The target was the DUF2325 domain-containing protein from Aceticella autotrophica.

Target sequence: MSAMIIGGDKLGNIYKNLEKNGYKIVKHITGRKKREIEGGIPCDVDTVFVFIDYVKHEIVNIIKKEGKKRNLKMVFVKRSWSHIAEEVENINV

Starting binder sequence: SLEEIKEKLKEIIKNGGDAEEFVEFMLENGPEGRRAAKLAFKEIMGNKSKQMKNLFHSAVFAVGVNHEDLVKDALKDMRKILKKLREELKKQ

Predicted structure:
Amino acid sequence: MSAMIIGGDKLGNIYKNLEKNGYKIVKHITGRKKREIEGGIPCDVDTVFVFIDYVKHEIVNIIKKEGKKRNLKMVFVKRSWSHIAEEVENINV
Amino acid sequence: SLEEIKEKLKEIIKNGGDAEEFVEFMLENGPEGRRAAKLAFKEIMGNKSKQMKNLFHSAVFAVGVNHEDLVKDALKDMRKILKKLREELKKQ
């Protein structure tokens, strides 16, 4: 599975833990500036993690629209491993 | 239990419950509720539509966050999907 991450400046252990769960992280953006999304979601991404608390609402809406159009899995989470771990389990159901 | 939550969610779909009723029950049960919703979808739809599966899974995540516009859009998607799930349950 190939993923894009939107939100946060530094991911810390999140990179390692997502990779352990089978996600190759192709791209990470902070979600604060529109220019970060001008290239869109990479074509090889099938899953998008959005750290809701760190991303401008207009960028969330733009990414949601593209993800829906491309039939991508969209995961909206708080930025902590404990919340991401719960959602990773739910993705694989 | 996960099975009990799943069967209750299927009952809500079968009885024509609206998306708000489904979502409220799902969210009351936390992460187990979200997992149960996805299992209910899988039992009803199997592998018939990857597009609808991804839309449903994304909506399940979105209705639980504190973002009014995102939740509103997700409820629209949920209404459409639950109607399809009800139709599929009637065939069984």
């Amino acid at each position: 599975m190939s993923a894009m991450i939107i939100g946060g400046d530094k991911l810390g252990n999140i990179y390692k833990n997502l990779e352990k769960n089978g996600y190759k992280i192709v791209k990470h953006i902070t979600g604060r500036k529109k220019r970060e999304i001008e290239g869109g979601i990479p074509c090889d991404v099938d899953t998008v993690f959005v750290f809701i608390d760190y991303v401008k609402h207009e960028i969330v809406n733009i990414i949601k629209k593209e993800g829906k159009k491309r039939n991508l899995k969209m995961v909206f989470v708080k930025r902590s491993w404990s919340h991401i771990a719960e959602e990773v389990e739910n993705i694989n159901v | 239990s996960l099975e009990e939550i799943k069967e209750k969610l299927k009952e809500i779909i079968k009885n024509g419950g609206d998306a708000e009723e489904f979502v409220e029950f799902m969210l009351e049960n936390g992460p187990e509720g979200r997992r149960a919703a996805k299992l209910a979808f899988k039992e009803i739809m199997g592998n018939k539509s990857k597009q609808m599966k991804n839309l449903f899974h994304s909506a399940v995540f979105a209705v639980g966050v504190n973002h009014e516009d995102l939740v509103k859009d997700a409820l629209k998607d949920m209404r459409k999907i639950l109607k399809k799930l009800r139709e599929e349950l009637k065939k069984q």

All structures and outcomes below were computed, and none was confirmed by experiment.

## Candidate 1

R34K, K50E and V65T together were predicted to be neutral for binding, so the starting design remained the reference. Binder K34 kept the salt bridge to target E87, suggesting that either positive side chain served, while position 50 still only grazed target N71. The more polar loop residue T65 left target I52 and scarcely reached F76.

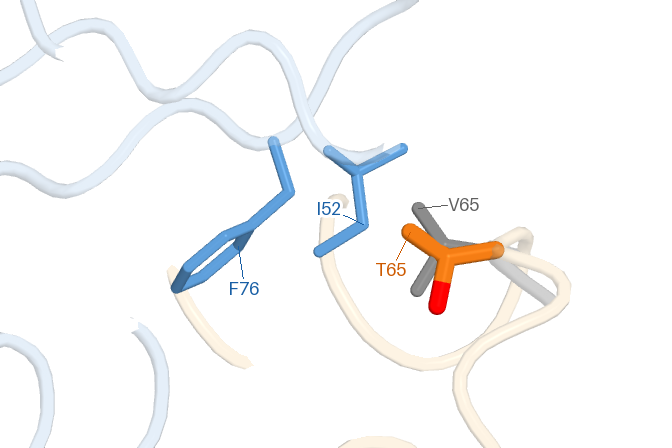
Binder V65T beside target I52 and F76, with the old side chain gray, the new one orange and target residues blue. Each close-up shows one of several predicted models, with close polar atoms joined by dashes; only those that persist from model to model count as bonds in the text.

## Candidate 2

The L39F, L70A variant was predicted to associate far less readily than the reference and had no reliable pose. Binder L39 had rested on target V93, and L70, in helix 5, on target I52, K64 and F76. Alanine probably left that largely hydrophobic patch uncovered, although the bulkier F39 could also have contributed.

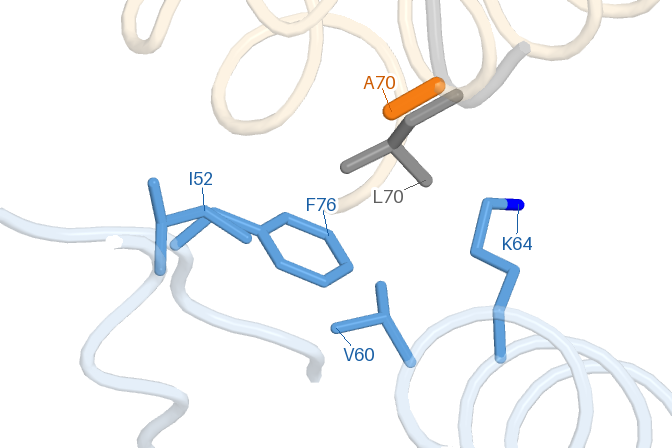
Binder L70A overlaid on the reference pose, with target I52, V60, K64 and F76.

## Candidate 3

L55S, H67S and L70F were flagged for a large predicted affinity loss, and the binder could not be placed with confidence. Binder L55 had lain against target K68, while loop residue H67 had contacted target I52 and hydrogen-bonded to target H57. Serines were probably too short for these roles, and F70 may have fitted poorly in leucine's place.

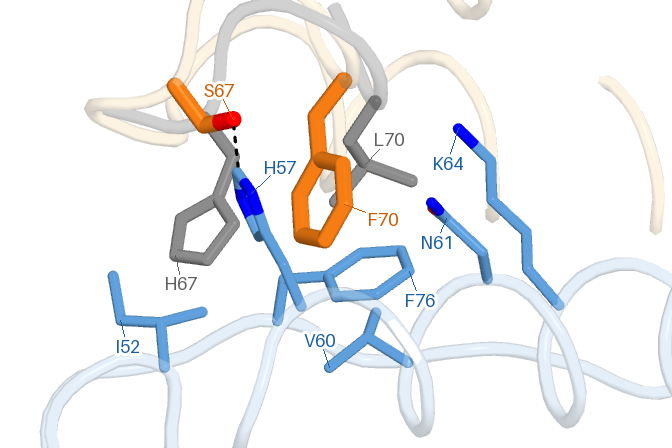
Binder L70F and H67S with target I52, H57, V60, N61, K64 and F76.

## Candidate 4

L39W, Q51N and D77Y were expected to make the binder far less potent, and no dependable complex emerged. Tyrosine removed the charge that had paired binder D77 with target K68. The other swaps enlarged the side chain facing target V93 and shortened the one facing target N71, so the cause was unresolved.

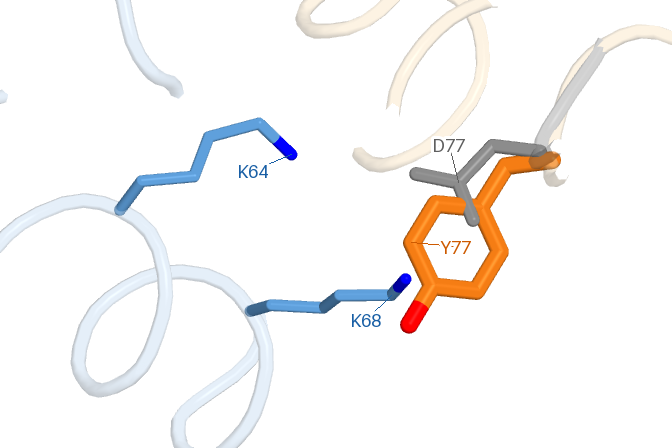
Binder D77Y overlaid on the reference pose, with target K64 and K68.

## Candidate 5

With P31K, N54Y and V65Y in place, predicted binding was much worse and the pose uncertain. Binder N54, in helix 4, had hydrogen-bonded to both the backbone and side chain of target N71, an arrangement tyrosine was unlikely to reproduce. Larger residues also replaced binder P31, against target E86, and V65, against target I52 and F76.

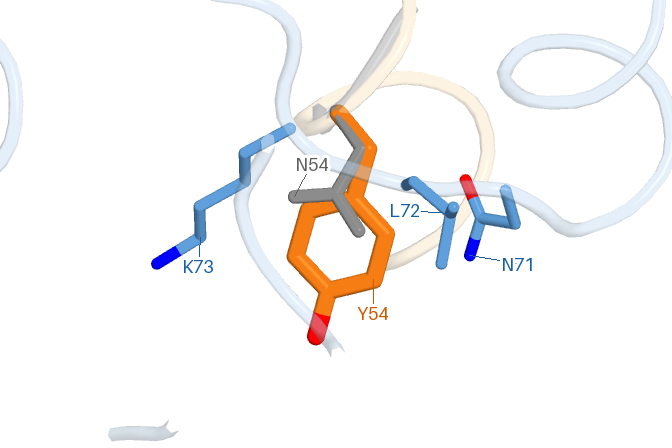
Binder N54Y overlaid on the reference pose, with target N71, L72 and K73.

## Candidate 6

By the model's reckoning, the Q51P, F61D variant was a far weaker binder, with no settled placement. Binder F61 had covered target V75, E87 and I91, where aspartate would bring a negative charge to hydrophobic residues and a glutamate. Proline may also have distorted helix 4 where binder Q51 had met target N71.

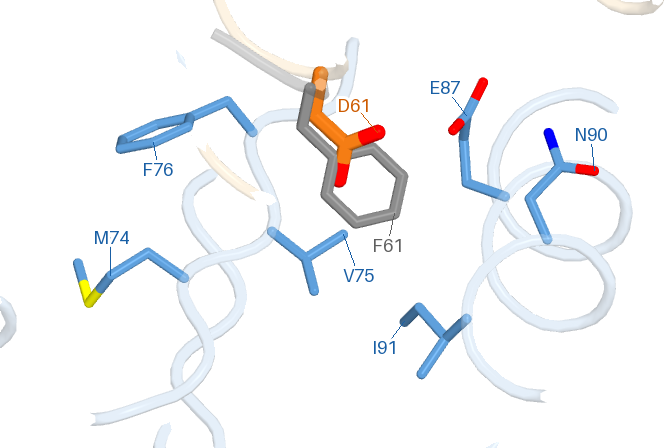
Binder F61D with target M74, V75, F76, E87, N90 and I91.

## Candidate 7

P31A and N54D were predicted to be strongly detrimental and gave no trustworthy pose. Aspartate resembles asparagine in shape but cannot donate a side-chain hydrogen bond, which the backbone of target N71 may have required. Alanine also removed the ring with which binder P31 had met target E86.

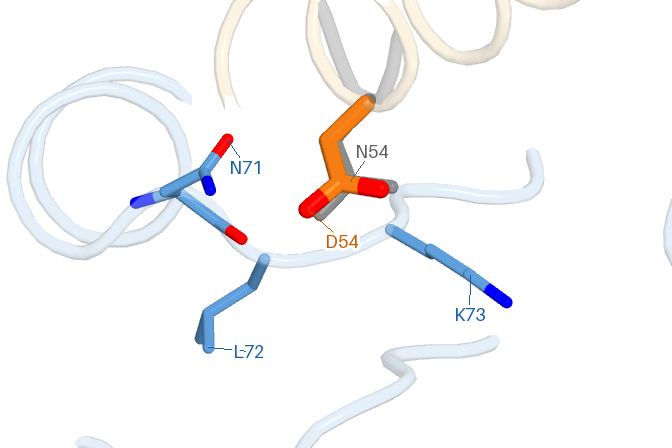
Binder N54D overlaid on the reference pose, with target N71, L72 and K73.

## Candidate 8

The E28K, R35Q, V65T variant was predicted to associate more readily and became the reference. In helix 3, binder Q35 lay against target N90, giving up arginine's salt bridge to target E89 and contact with V93. Binder T65 retained target I52, F61 gained target F76, and K28 made no lasting contact. Binder K38 lost its backbone hydrogen bond to target N90 and its contact with V93. These mixed changes did not clearly explain the gain.

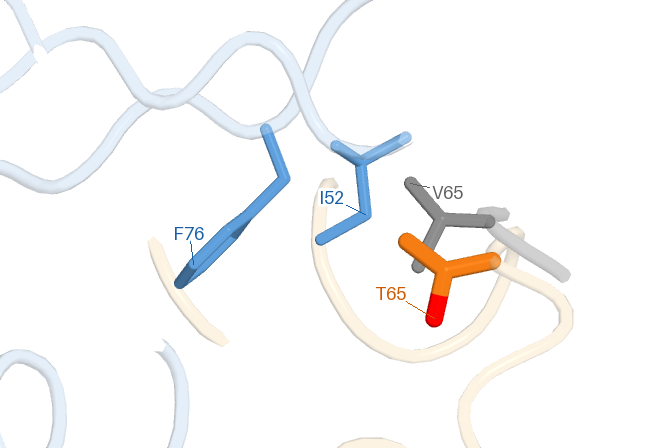
Binder V65T with target I52 and F76.

## Candidate 9

F61L and D77E were flagged for a large predicted affinity loss, with the binding mode left undefined. Leucine offered less surface than the binder phenylalanine that had spanned target V75, F76 and E87. Glutamate kept the charge at binder position 77, but its extra length may have misaligned the pairing with target K68.

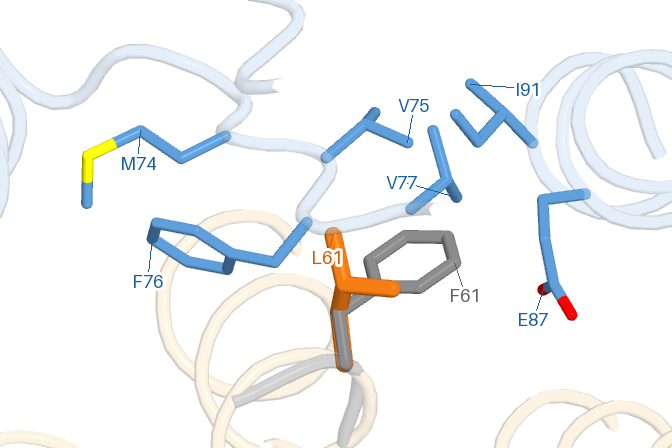
Binder F61L overlaid on the reference pose, with target M74, V75, F76, V77, E87 and I91.

## Candidate 10

E32K and N66S were expected to make the binder more potent, and both were carried forward. Binder K32 had no persistent target contact, and loop residue S66 only brushed target D53. Elsewhere, binder K53 gained a hydrogen bond to the backbone of target V93. The benefit may have been indirect, perhaps from making helix 3 less negative near the target's glutamates.

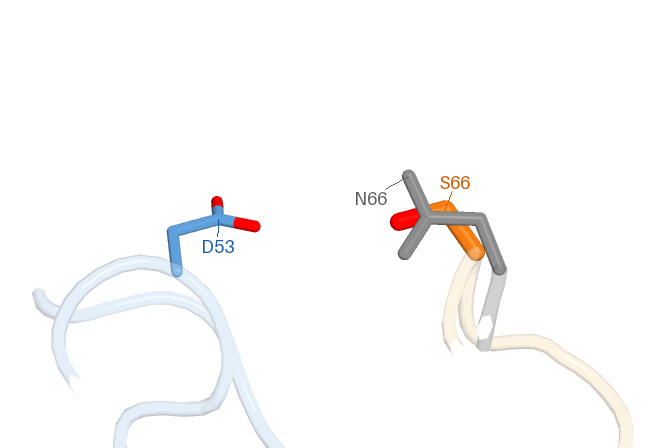
Binder N66S beside target D53.

## Candidate 11

With K38V, A62V and D77R in place, modelled binding was much worse and no credible pose was found. Arginine put a positive charge where binder D77 had bridged target K64 and K68, probably causing repulsion. Valines removed the salt bridge from binder K38 to target E87 and added bulk where binder A62 had met target F76.

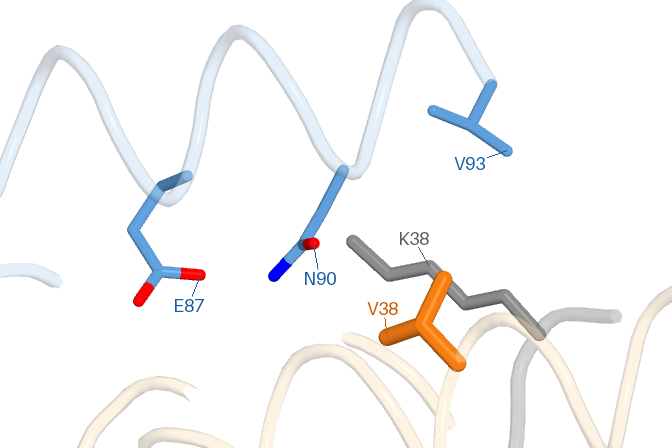
Binder K38V with target E87, N90 and V93.

## Candidate 12

By the model's reckoning, the K38L, D69E variant was a far stronger binder, and it became the reference. Binder L38 exchanged the salt bridge to target E87 for packing against N90 and V93, the latter a natural partner for leucine. Binder E69, longer than aspartate, turned a glancing contact with target N61 into a hydrogen bond. Binder P31 also gained contact with target E87 and a backbone hydrogen bond to N90, while binder H57 reached target K73. Neither swap was tested alone.

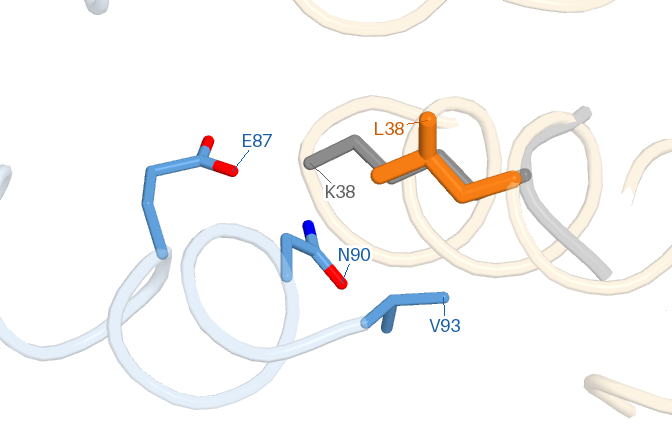
Binder K38L with target E87, N90 and V93.

## Candidate 13

N54Q, F61Y and H67N were predicted to be strongly detrimental. Binder Q54 touched target N71 and K73 but lost the backbone hydrogen bond to N71. Binder Y61 hydrogen-bonded to target E87 yet left V77, N90 and I91, suggesting that the hydroxyl drew the ring away from its broader seat. The smaller binder N67 no longer reached target V60.

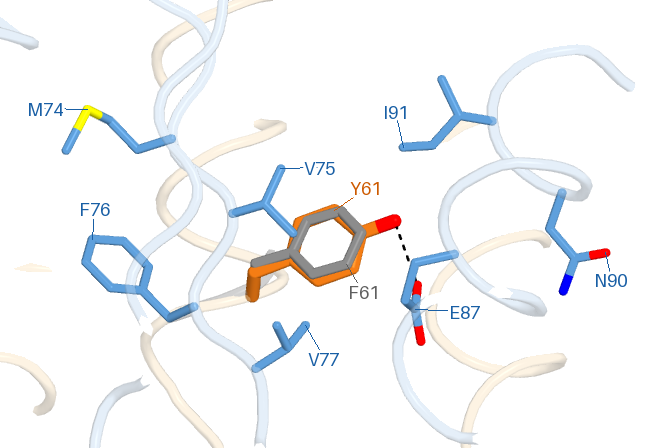
Binder F61Y with target M74, V75, F76, V77, E87, N90 and I91.

## Candidate 14

The N54L, D73A variant was predicted to associate far less readily, and its position on the target was unresolved. Leucine could not supply binder N54's hydrogen bond to the target N71 backbone, nor alanine the salt bridges from binder D73 to target K64 and K68. Either loss could have been responsible.

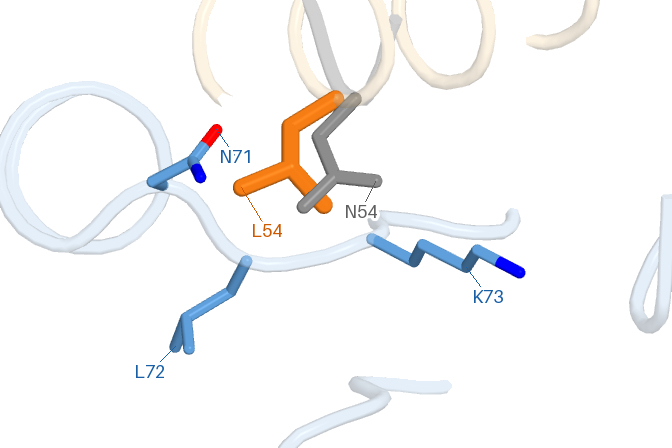
Binder N54L overlaid on the reference pose, with target N71, L72 and K73.

## Candidate 15

P31K and H57F were flagged for a predicted affinity loss. Binder K31 formed a salt bridge with target E89 but lacked the earlier backbone hydrogen bond to N90. Binder F57 kept target K73 and I91 and added V75, but could not reproduce histidine's hydrogen bonds to the backbone of target N90 and I91. The new contacts apparently did not compensate.

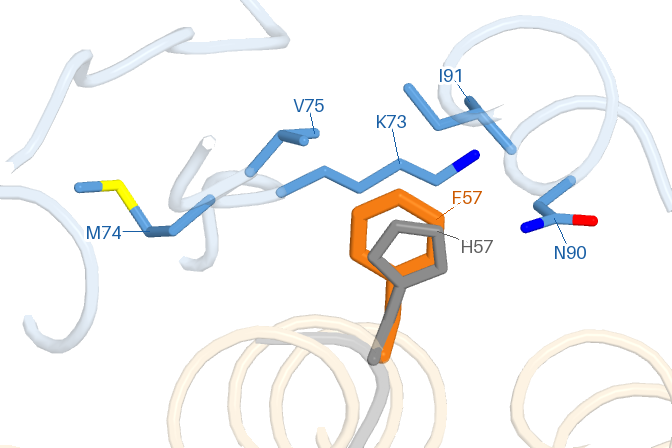
Binder H57F with target K73, M74, V75, N90 and I91.

## Candidate 16

F61R, H67N and L70V were expected to make the binder far less potent and yielded no reliable complex. Arginine brought a charge to the largely hydrophobic site of binder F61. The other swaps shortened the binder side chains that had covered target I52, H57, V60, K64 and F76, probably loosening that patch too.

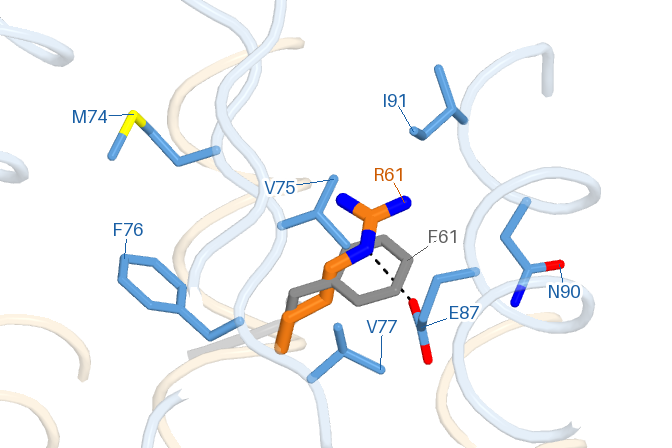
Binder F61R with target M74, V75, F76, V77, E87, N90 and I91.

## Candidate 17

With F61L and H67F in place, predicted binding was worse. Binder L61 contacted target V75, F76 and E87 but lost V77, N90 and I91, consistent with its smaller size. Binder F67 shifted from target I52 toward N61. Binder P31 and H57 both lost hydrogen bonds to target N90, despite a new salt bridge from binder R34 to target E86.

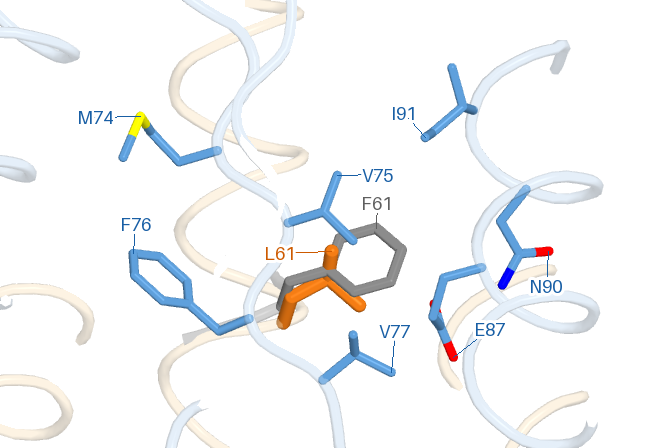
Binder F61L with target M74, V75, F76, V77, E87, N90 and I91.

## Candidate 18

By the model's reckoning, the A62L, E69K variant was a far weaker binder. Binder K69 lost the hydrogen bond to target N61, while L62 reached target K64 as well as F76. Its bulk may have displaced helix 4, since binder H57 and S58 lost their hydrogen bonds to the backbone of target I91 and M74, respectively.

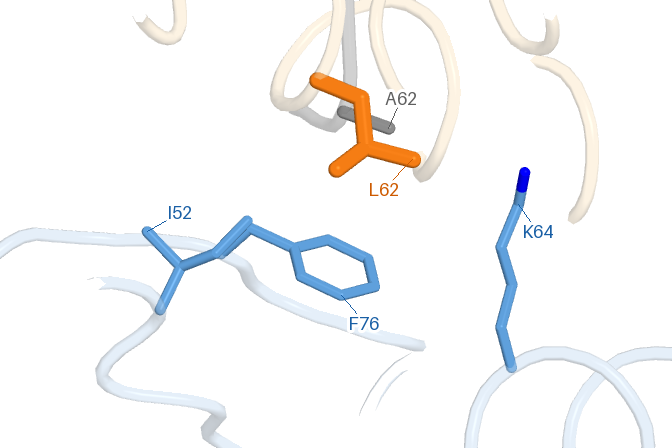
Binder A62L with target I52, K64 and F76.

## What the predictions favored

Candidate 12 was the best design, with a confidently modelled interface and far better predicted binding than the start. It carried E28K, E32K, R35Q, K38L, V65T, N66S and D69E.

Final binder sequence: SLEEIKEKLKEIIKNGGDAEEFVEFMLKNGPKGRQAALLAFKEIMGNKSKQMKNLFHSAVFAVGTSHEELVKDALKDMRKILKKLREELKKQ

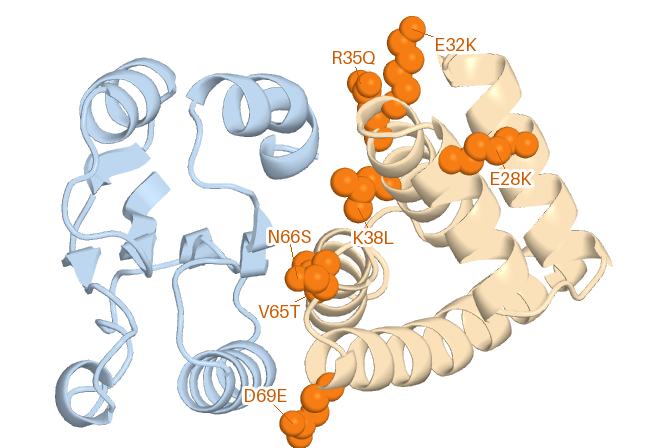
The whole final complex, with the target pale blue, the binder pale orange and side chains that differ from the start as orange spheres.

Because swaps always came in groups, the preferences at single positions remained inferences. In binder helix 4, the predictions favored phenylalanine at 61 over target V75, V77 and I91, a small residue at 62 against target F76, and N54, H57 and S58 hydrogen-bonding to the target backbone. In helix 3, they favored P31 and a positive residue at 34 beside target E87, with leucine at 38 against target N90 and V93.

In the following loop and helix 5, they favored binder H67 against target I52, H57 and V60, L70 against target F76, glutamate at 69 reaching target N61, and aspartates at 73 and 77 facing target K64 and K68. The changes to avoid were charged, polar or smaller residues at binder position 61, added bulk at 62, resizing L70, replacing the backbone-bonding N54 or H57, and removing or reversing the negative charges of helix 5.